Designing a nanobody against aldoketomutase

The nanobody covers a patch of aldoketomutase made of a helix, the loop that follows it, and a neighbouring strand and turn. This surface offers small hydrophobic side chains and exposed backbone, with charged residues among them. All structures and binding changes here come from computation, not experiment.

Target sequence: MPLIHTCYRIFEIERSVKFYEALGFEEVRRAPIRDEAINVFMNMPGDEGDGGPRLELTYNVGRDEPYDIGTGYGHIAITASDLDATLGRLAEQGIAPEKAPYRVREGGSRLCFVRDPDGYRIEIIEKVGPA

Starting nanobody: EVQLVESGGGLVQPGGSLTLSCAASGSTSGIHLMAWYRQAPGKKRELVAGIYSDGSTYYMDSVKGRFTISRDNAKNSVYLQMNSLRAEDTAVYYCAAGELIRGGVYVAYWGQGTLVTVSS

The predicted pose of the binder on its target:
């Protein structure tokens, strides 16, 4: 049985959607929950077939302050085929990696961490397609 | 407020060299990242090189070994030495400054850009 999704509470819908689109996500659907919230569901291409969407963004109506993510949150990880291009798209939104991209080991994949507009941490691991 | 002013762009032949400069002025104490981005016609803006407050540096793979970013803290300036230039390096180059906010690095300031053209 697959993992279905991770849920992030977000302060502004279009800001977060634009961020995850720069990472390669696509919005699958958007559903109001009575007059209390709006759920935005996003997925990576290729994840559709086993219980997607993988990402749920929840906007709660009437909130006046940003969320406190706390001290225990880690991150989610995604792959990117061209890390430099991904970082360029994020730069258009004013988002840069926390530190210079690096490799864990010689010959390994480049990776970096960014934070989304609400501060949720995302690990981006470069995977060049099959040689 | 921070202002970023680029200079040093121009026309150069393939294999040639240029040095880009970016002078930062204003309230610069909060800057965590100084970086160069570039945008070619019809293409997305890309992060070329960056230097963080701890001195660590980033280079995109296609420029590694050819470009060097450096910083002069006394002048609040960052430089991009570009060697062995290729036609595909043709772009408008932008200086950018990023701030650290709750663990994330966010570009808060952009320069107006300086054009680099690599052509025979």
């Amino acid at each position: 049985m697959p993992l279905i999704h991770t849920c992030y509470r977000i302060f502004e819908i279009e800001r977060s959607v634009k961020f995850y689109e720069a990472l390669g996500f696509e919005e699958v659907r958007r559903a109001p929950i009575r007059d209390e919230a709006i759920n935005v569901f996003m997925n990576m291409p290729g994840d559709e077939g086993d219980g997607g969407p993988r990402l749920e963004l929840t906007y709660n109506v009437g909130r006046d302050e940003p969320y406190d993510i706390g001290t225990g949150y880690g991150h989610i990880a995604i792959t990117a085929s061209d890390l430099d291009a991904t970082l360029g798209r994020l730069a258009e939104q004013g988002i840069a990696p926390e530190k210079a991209p690096y490799r864990v080991r010689e010959g390994g994949s480049r990776l970096c961490f960014v934070r989304d507009p609400d501060g949720y941490r995302i690990e981006i691991i470069e995977k060049v397609g099959p040689a | 407020e921070v202002q970023l002013v680029e200079s040093g762009g121009g026309l150069v032949q393939p294999g040639g060299s240029l040095t880009l400069s970016c002078a930062a002025s204003g309230s610069t104490s909060g800057i965590h990242l100084m970086a160069w981005y570039r945008q070619a016609p019809g293409k997305k803006r890309e992060l070329v090189a960056g230097i963080y407050s701890d001195g660590s540096t980033y280079y995109m793979d296609s420029v590694k070994g050819r470009f060097t970013i450096s910083r002069d803290n006394a002048k609040n300036s960052v430089y991009l030495q570009m060697n062995s230039l290729r036609a595909e390096d043709t772009a408008v180059y932008y200086c950018a400054a990023g701030e650290l906010i709750r663990g994330g690095v966010y570009v808060a300031y952009w320069g107006q850009g300086t054009l680099v053209t690599v052509s025979s």

Numbering runs sequentially along each chain, with no antibody scheme. Each variant is built on the template, meaning the best design so far, which is initially the starting nanobody.

Predicted affinity following Y to W at position 58, in the binder's CDR2, turns out about unchanged. Both rings rest against target A100 and P101, but tryptophan gives up the hydrogen bond to target D84. Its broad ring may compensate in this pose. The template keeps tyrosine.

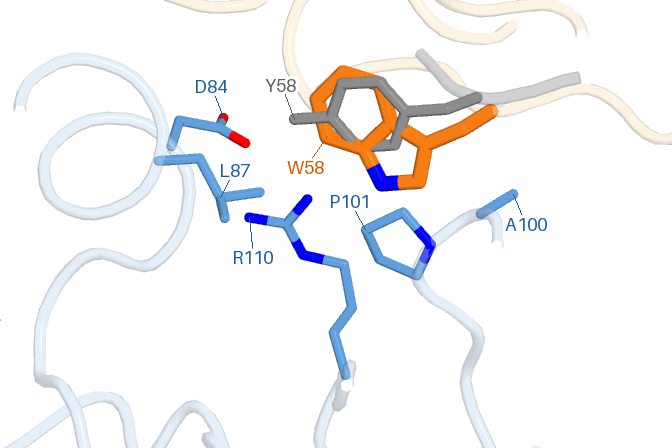
Y to W at position 58, with the old side chain gray, the new one orange, and target D84, L87, A100, P101 and R110 blue. Dashes in these pictures mark polar contacts in a single prediction; some don't hold up in repeat predictions, and the text doesn't count them.

Should the binder carry T to F at position 57, also in CDR2, its affinity is expected to hold steady. Either residue only grazes target A100, so the added ring apparently finds nothing to cover. Threonine stays.

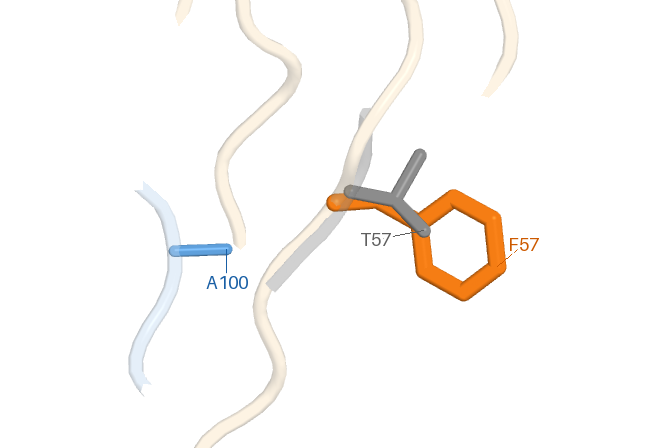
T to F at position 57, beside target A100.

The computed verdict on L to D at position 33, in CDR1, is much worse binding. Leucine makes only marginal contact with target A96, yet the variant cannot be placed reliably on the target. That contact hardly explains the loss, though partly burying a charge could be costly. Leucine stays.

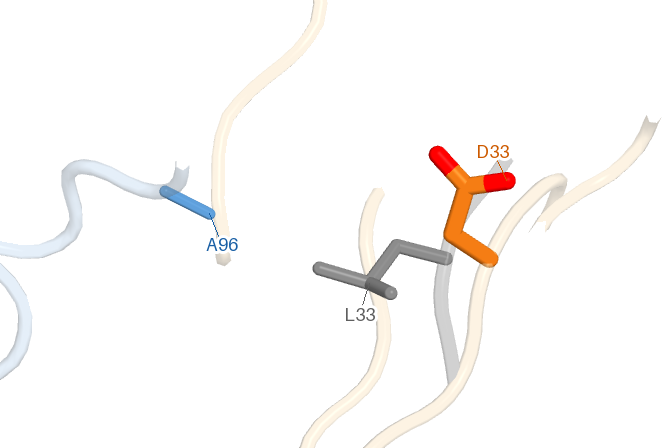
L to D at position 33, overlaid on the template's pose near target A96.

Changing Y to G at position 52 in CDR2 and Y to Q at position 106 in CDR3 is predicted to hurt binding badly. Binder Y52 lies against target E98, K99 and A100 and hydrogen bonds to the backbone of P97. Binder Y106 meets target I95 and bonds to the backbone of D116. Without both rings no convincing complex forms, although their shares of the damage cannot be separated. Neither mutation is kept.

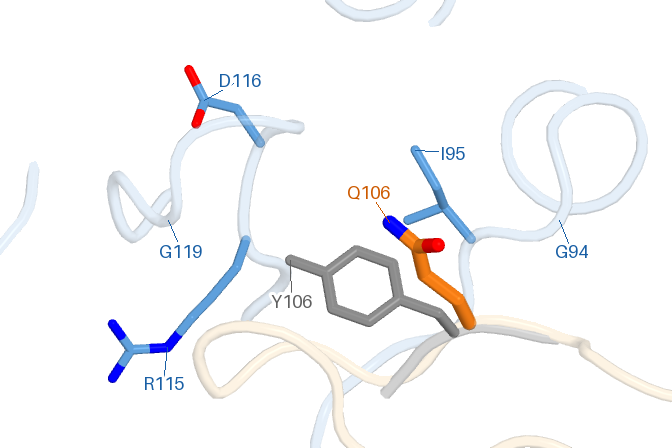
Y to Q at position 106, with target I95, R115 and D116.

The predicted effect of R to K at position 102, in CDR3, is that binding gets neither stronger nor weaker. Both side chains are positive and only brush target R115, so little changes at the interface. Arginine stays.

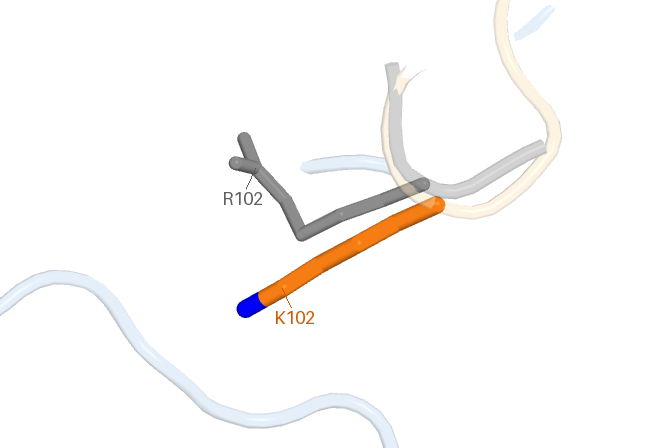
R to K at binder position 102.

Modelled affinity following Y to F at position 52 and G to F at position 98, in CDR3, turns out far higher. Binder F52 loses the hydroxyl's hydrogen bond but sits against target P97, K99 and A100. Where glycine made no lasting contact, binder F98 covers target A91, G94, I95 and A96. Burying this surface plausibly helps, though neither mutation is tested alone.

The nanobody also shifts. Its H32 bonds to the backbone of target P97, its Y37 meets target G88, and its R45 forms a salt bridge with target E92. Backbone hydrogen bonds from binder D61 to target D84 and from binder V105 to target A96 disappear. This variant becomes the template.

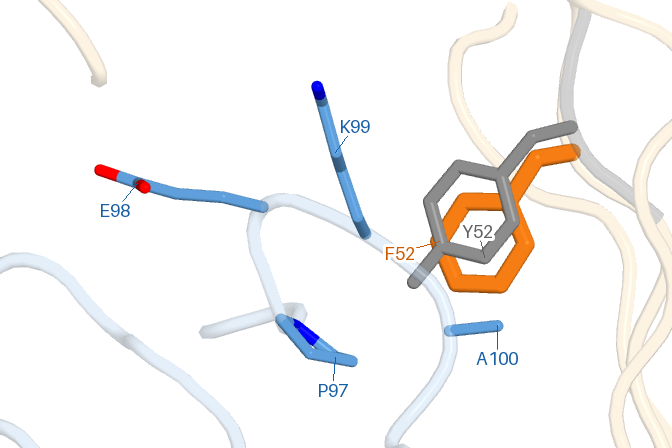
Y to F at position 52, with target P97, E98, K99 and A100.

Should the binder carry F to S at position 98 and G to F at position 104, both in CDR3, its affinity is predicted to fall. Serine loses the packing that binder F98 supplied, while F104 reaches target I95, R115, D116 and P117 in a shifted pose. A ring at this second site apparently does not make up for the one removed. The template is unchanged.

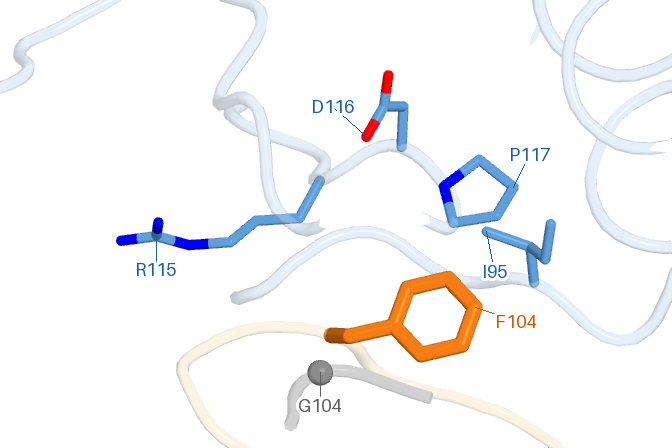
G to F at position 104, with target I95, R115, D116 and P117.

For Y to F at position 58, the computed verdict is much weaker binding. In the current template, binder Y58 hydrogen bonds to target D84 and R110 and leans on P101. Removing just its hydroxyl leaves no dependable binding pose, suggesting that those bonds matter here. Tryptophan's earlier tolerance involved a larger ring and a different template. Tyrosine stays.

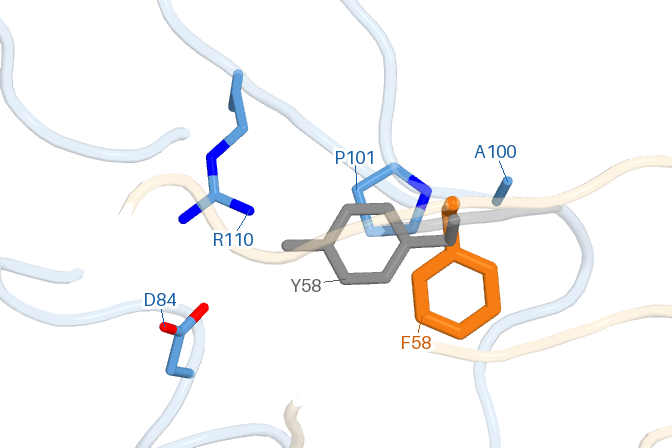
Y to F at position 58, with target D84, A100, P101 and R110.

Combining Y to W at position 58 with A to F at position 108, in CDR3, hurts predicted binding severely. No clear pose emerges. Tryptophan lacks the hydroxyl that reaches target D84 and R110, while phenylalanine may crowd the spot where alanine just skims target A91 and G94. Either could be responsible, and both are discarded.

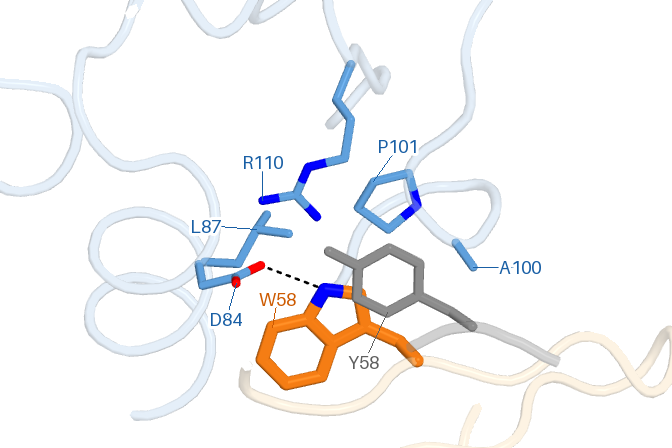
Y to W at position 58, with target D84, L87, P101 and R110.

The expected effect of Y to G at position 106 is that binding gets far weaker. In this template the tyrosine presses against target A96, whereas glycine scarcely reaches target G94. The salt bridge from binder D61 to target R110 also goes, and new contacts by binder H32 and V105 evidently do not compensate. Glycine may both remove packing and loosen CDR3. Tyrosine is retained.

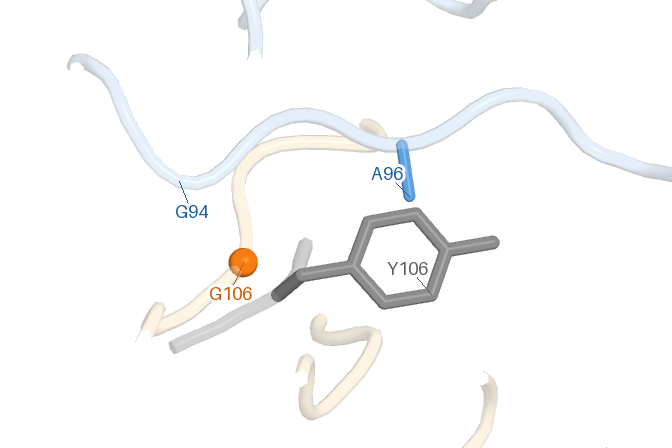
Y to G at position 106, with target G94 and A96.

Computed affinity following F to L at position 52 turns out far lower. Phenylalanine spans target P97, K99 and A100, but the leucine variant finds no well-defined placement. Hydrophobicity alone seems insufficient, perhaps because a branched side chain cannot match a flat ring's fit along this loop. Phenylalanine stays.

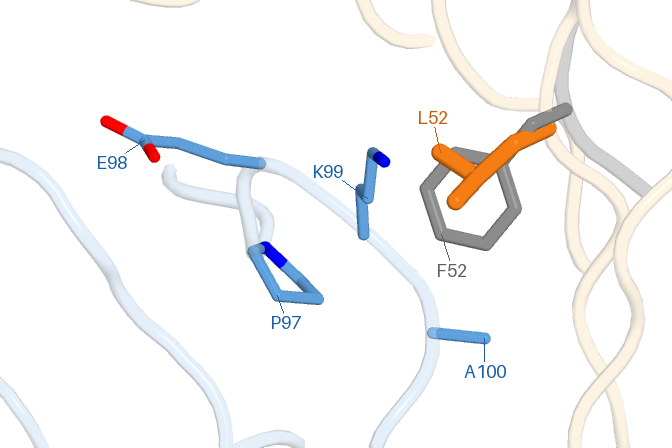
F to L at position 52, with target P97, E98, K99 and A100.

Should the binder carry A to S at position 108, its affinity is predicted to rise. Alanine only skims target A91 and G94, and serine makes no persistent contact, but the nanobody repositions. Binder H32 moves its hydrogen bond from the backbone of target P97 to that of E98. Binder Y37 bonds to the backbone of target A91, which binder L47 now touches too. The contact of binder Y37 with target G88 and the salt bridge of binder R45 are lost.

The same exchanges accompany the poorer variant carrying S98 and F104, so they do not explain the gain by themselves. S108 joins the template.

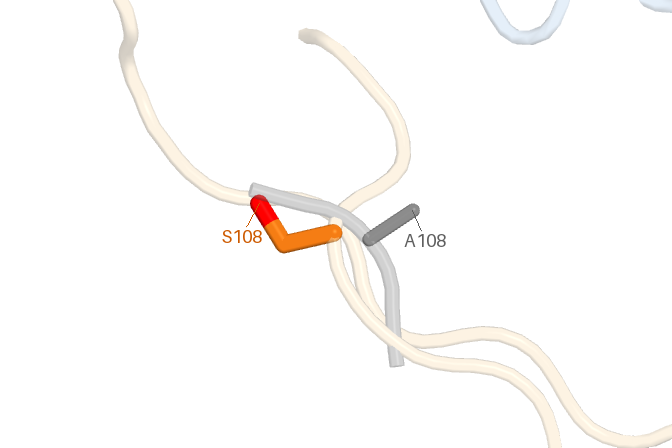
A to S at position 108, with the previous binder overlaid on the new pose.

The modelled verdict on F to D at position 52 with V to H at position 105, in CDR3, is much worse binding. Binder F52 covers target P97 through A100, while binder V105 touches target A96 and P97 and pairs backbone to backbone with A96. The variant has no trustworthy pose. Two hydrophobic contacts with one loop turn polar at once, so neither mutation can be singled out. Both are dropped.

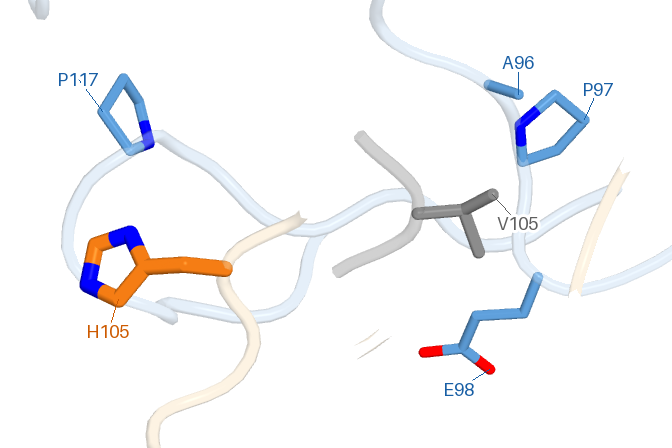
V to H at position 105, overlaid on the template's pose near target A96, P97, E98 and P117.

Changing R to V at position 102 and V to H at position 107, both in CDR3, is predicted to hurt binding. Binder R102 bonds to the backbone of target P117, despite lying near the similarly charged target R15. Binder V107 rests on target G94 and shares a backbone hydrogen bond with it. Neither replacement keeps a stable contact, and the pose moves. These losses seem to outweigh any relief from repulsion, and the template stands.

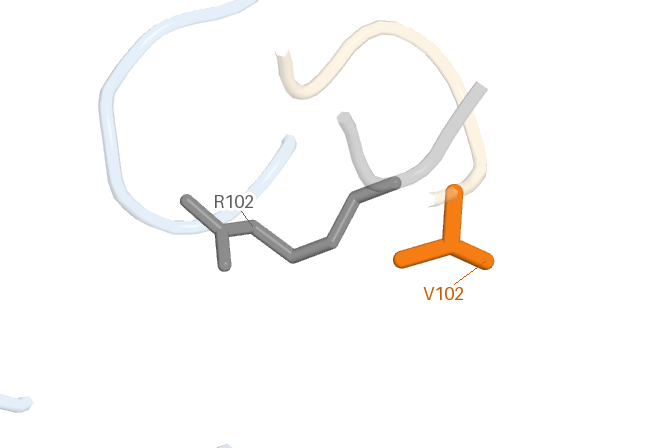
R to V at position 102, with the previous binder overlaid on the new pose.

The predicted effect of F to N at position 52 is that binding gets much weaker. With the ring gone from target P97 through A100, no reliable complex results. A small polar amide presumably cannot cover that stretch, and the mutation is not kept.

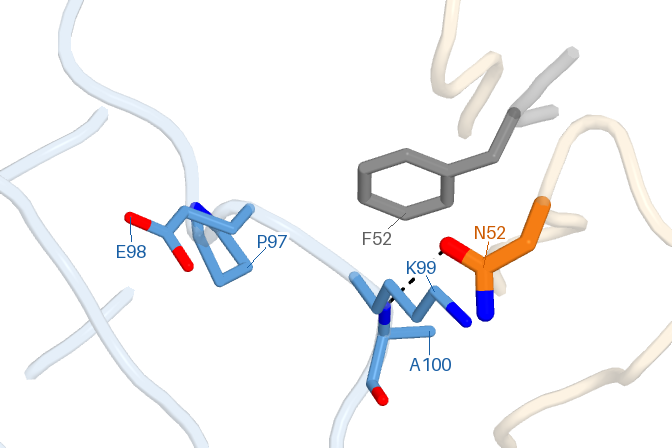
F to N at position 52, with target P97, E98, K99 and A100.

The best design overall carries Y to F at position 52, G to F at position 98 and A to S at position 108. It is predicted to bind far better than the starting nanobody, with a confidently modelled interface.

Final sequence: EVQLVESGGGLVQPGGSLTLSCAASGSTSGIHLMAWYRQAPGKKRELVAGIFSDGSTYYMDSVKGRFTISRDNAKNSVYLQMNSLRAEDTAVYYCAAFELIRGGVYVSYWGQGTLVTVSS

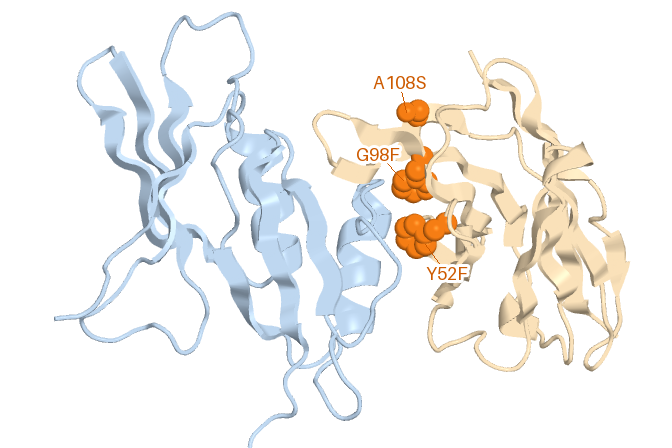
The final complex, with the target pale blue, the binder pale orange and the mutated side chains as orange spheres.

For this target, the predictions favor aromatic rings along its loop from G94 to P101. Binder F98 covers target G94 to A96, and binder F52 covers target P97 to A100. Binder Y106 meets target I95 and bonds to the backbones of R115 and D116, while binder Y58 combines packing against target L87 and P101 with a hydrogen bond to D84.

Around those rings, they favor keeping binder V105 and V107, whose backbones pair with the target loop, along with framework Y37 and L47 against target A91. Serine is preferred to alanine at binder position 108, and arginine and lysine perform alike at 102 in the starting design. They argue against a nonaromatic residue at binder position 52, aspartate at 33, glycine at 106, moving the ring from 98 to 104, and removing the hydroxyl at 58 once F52 and F98 are in place.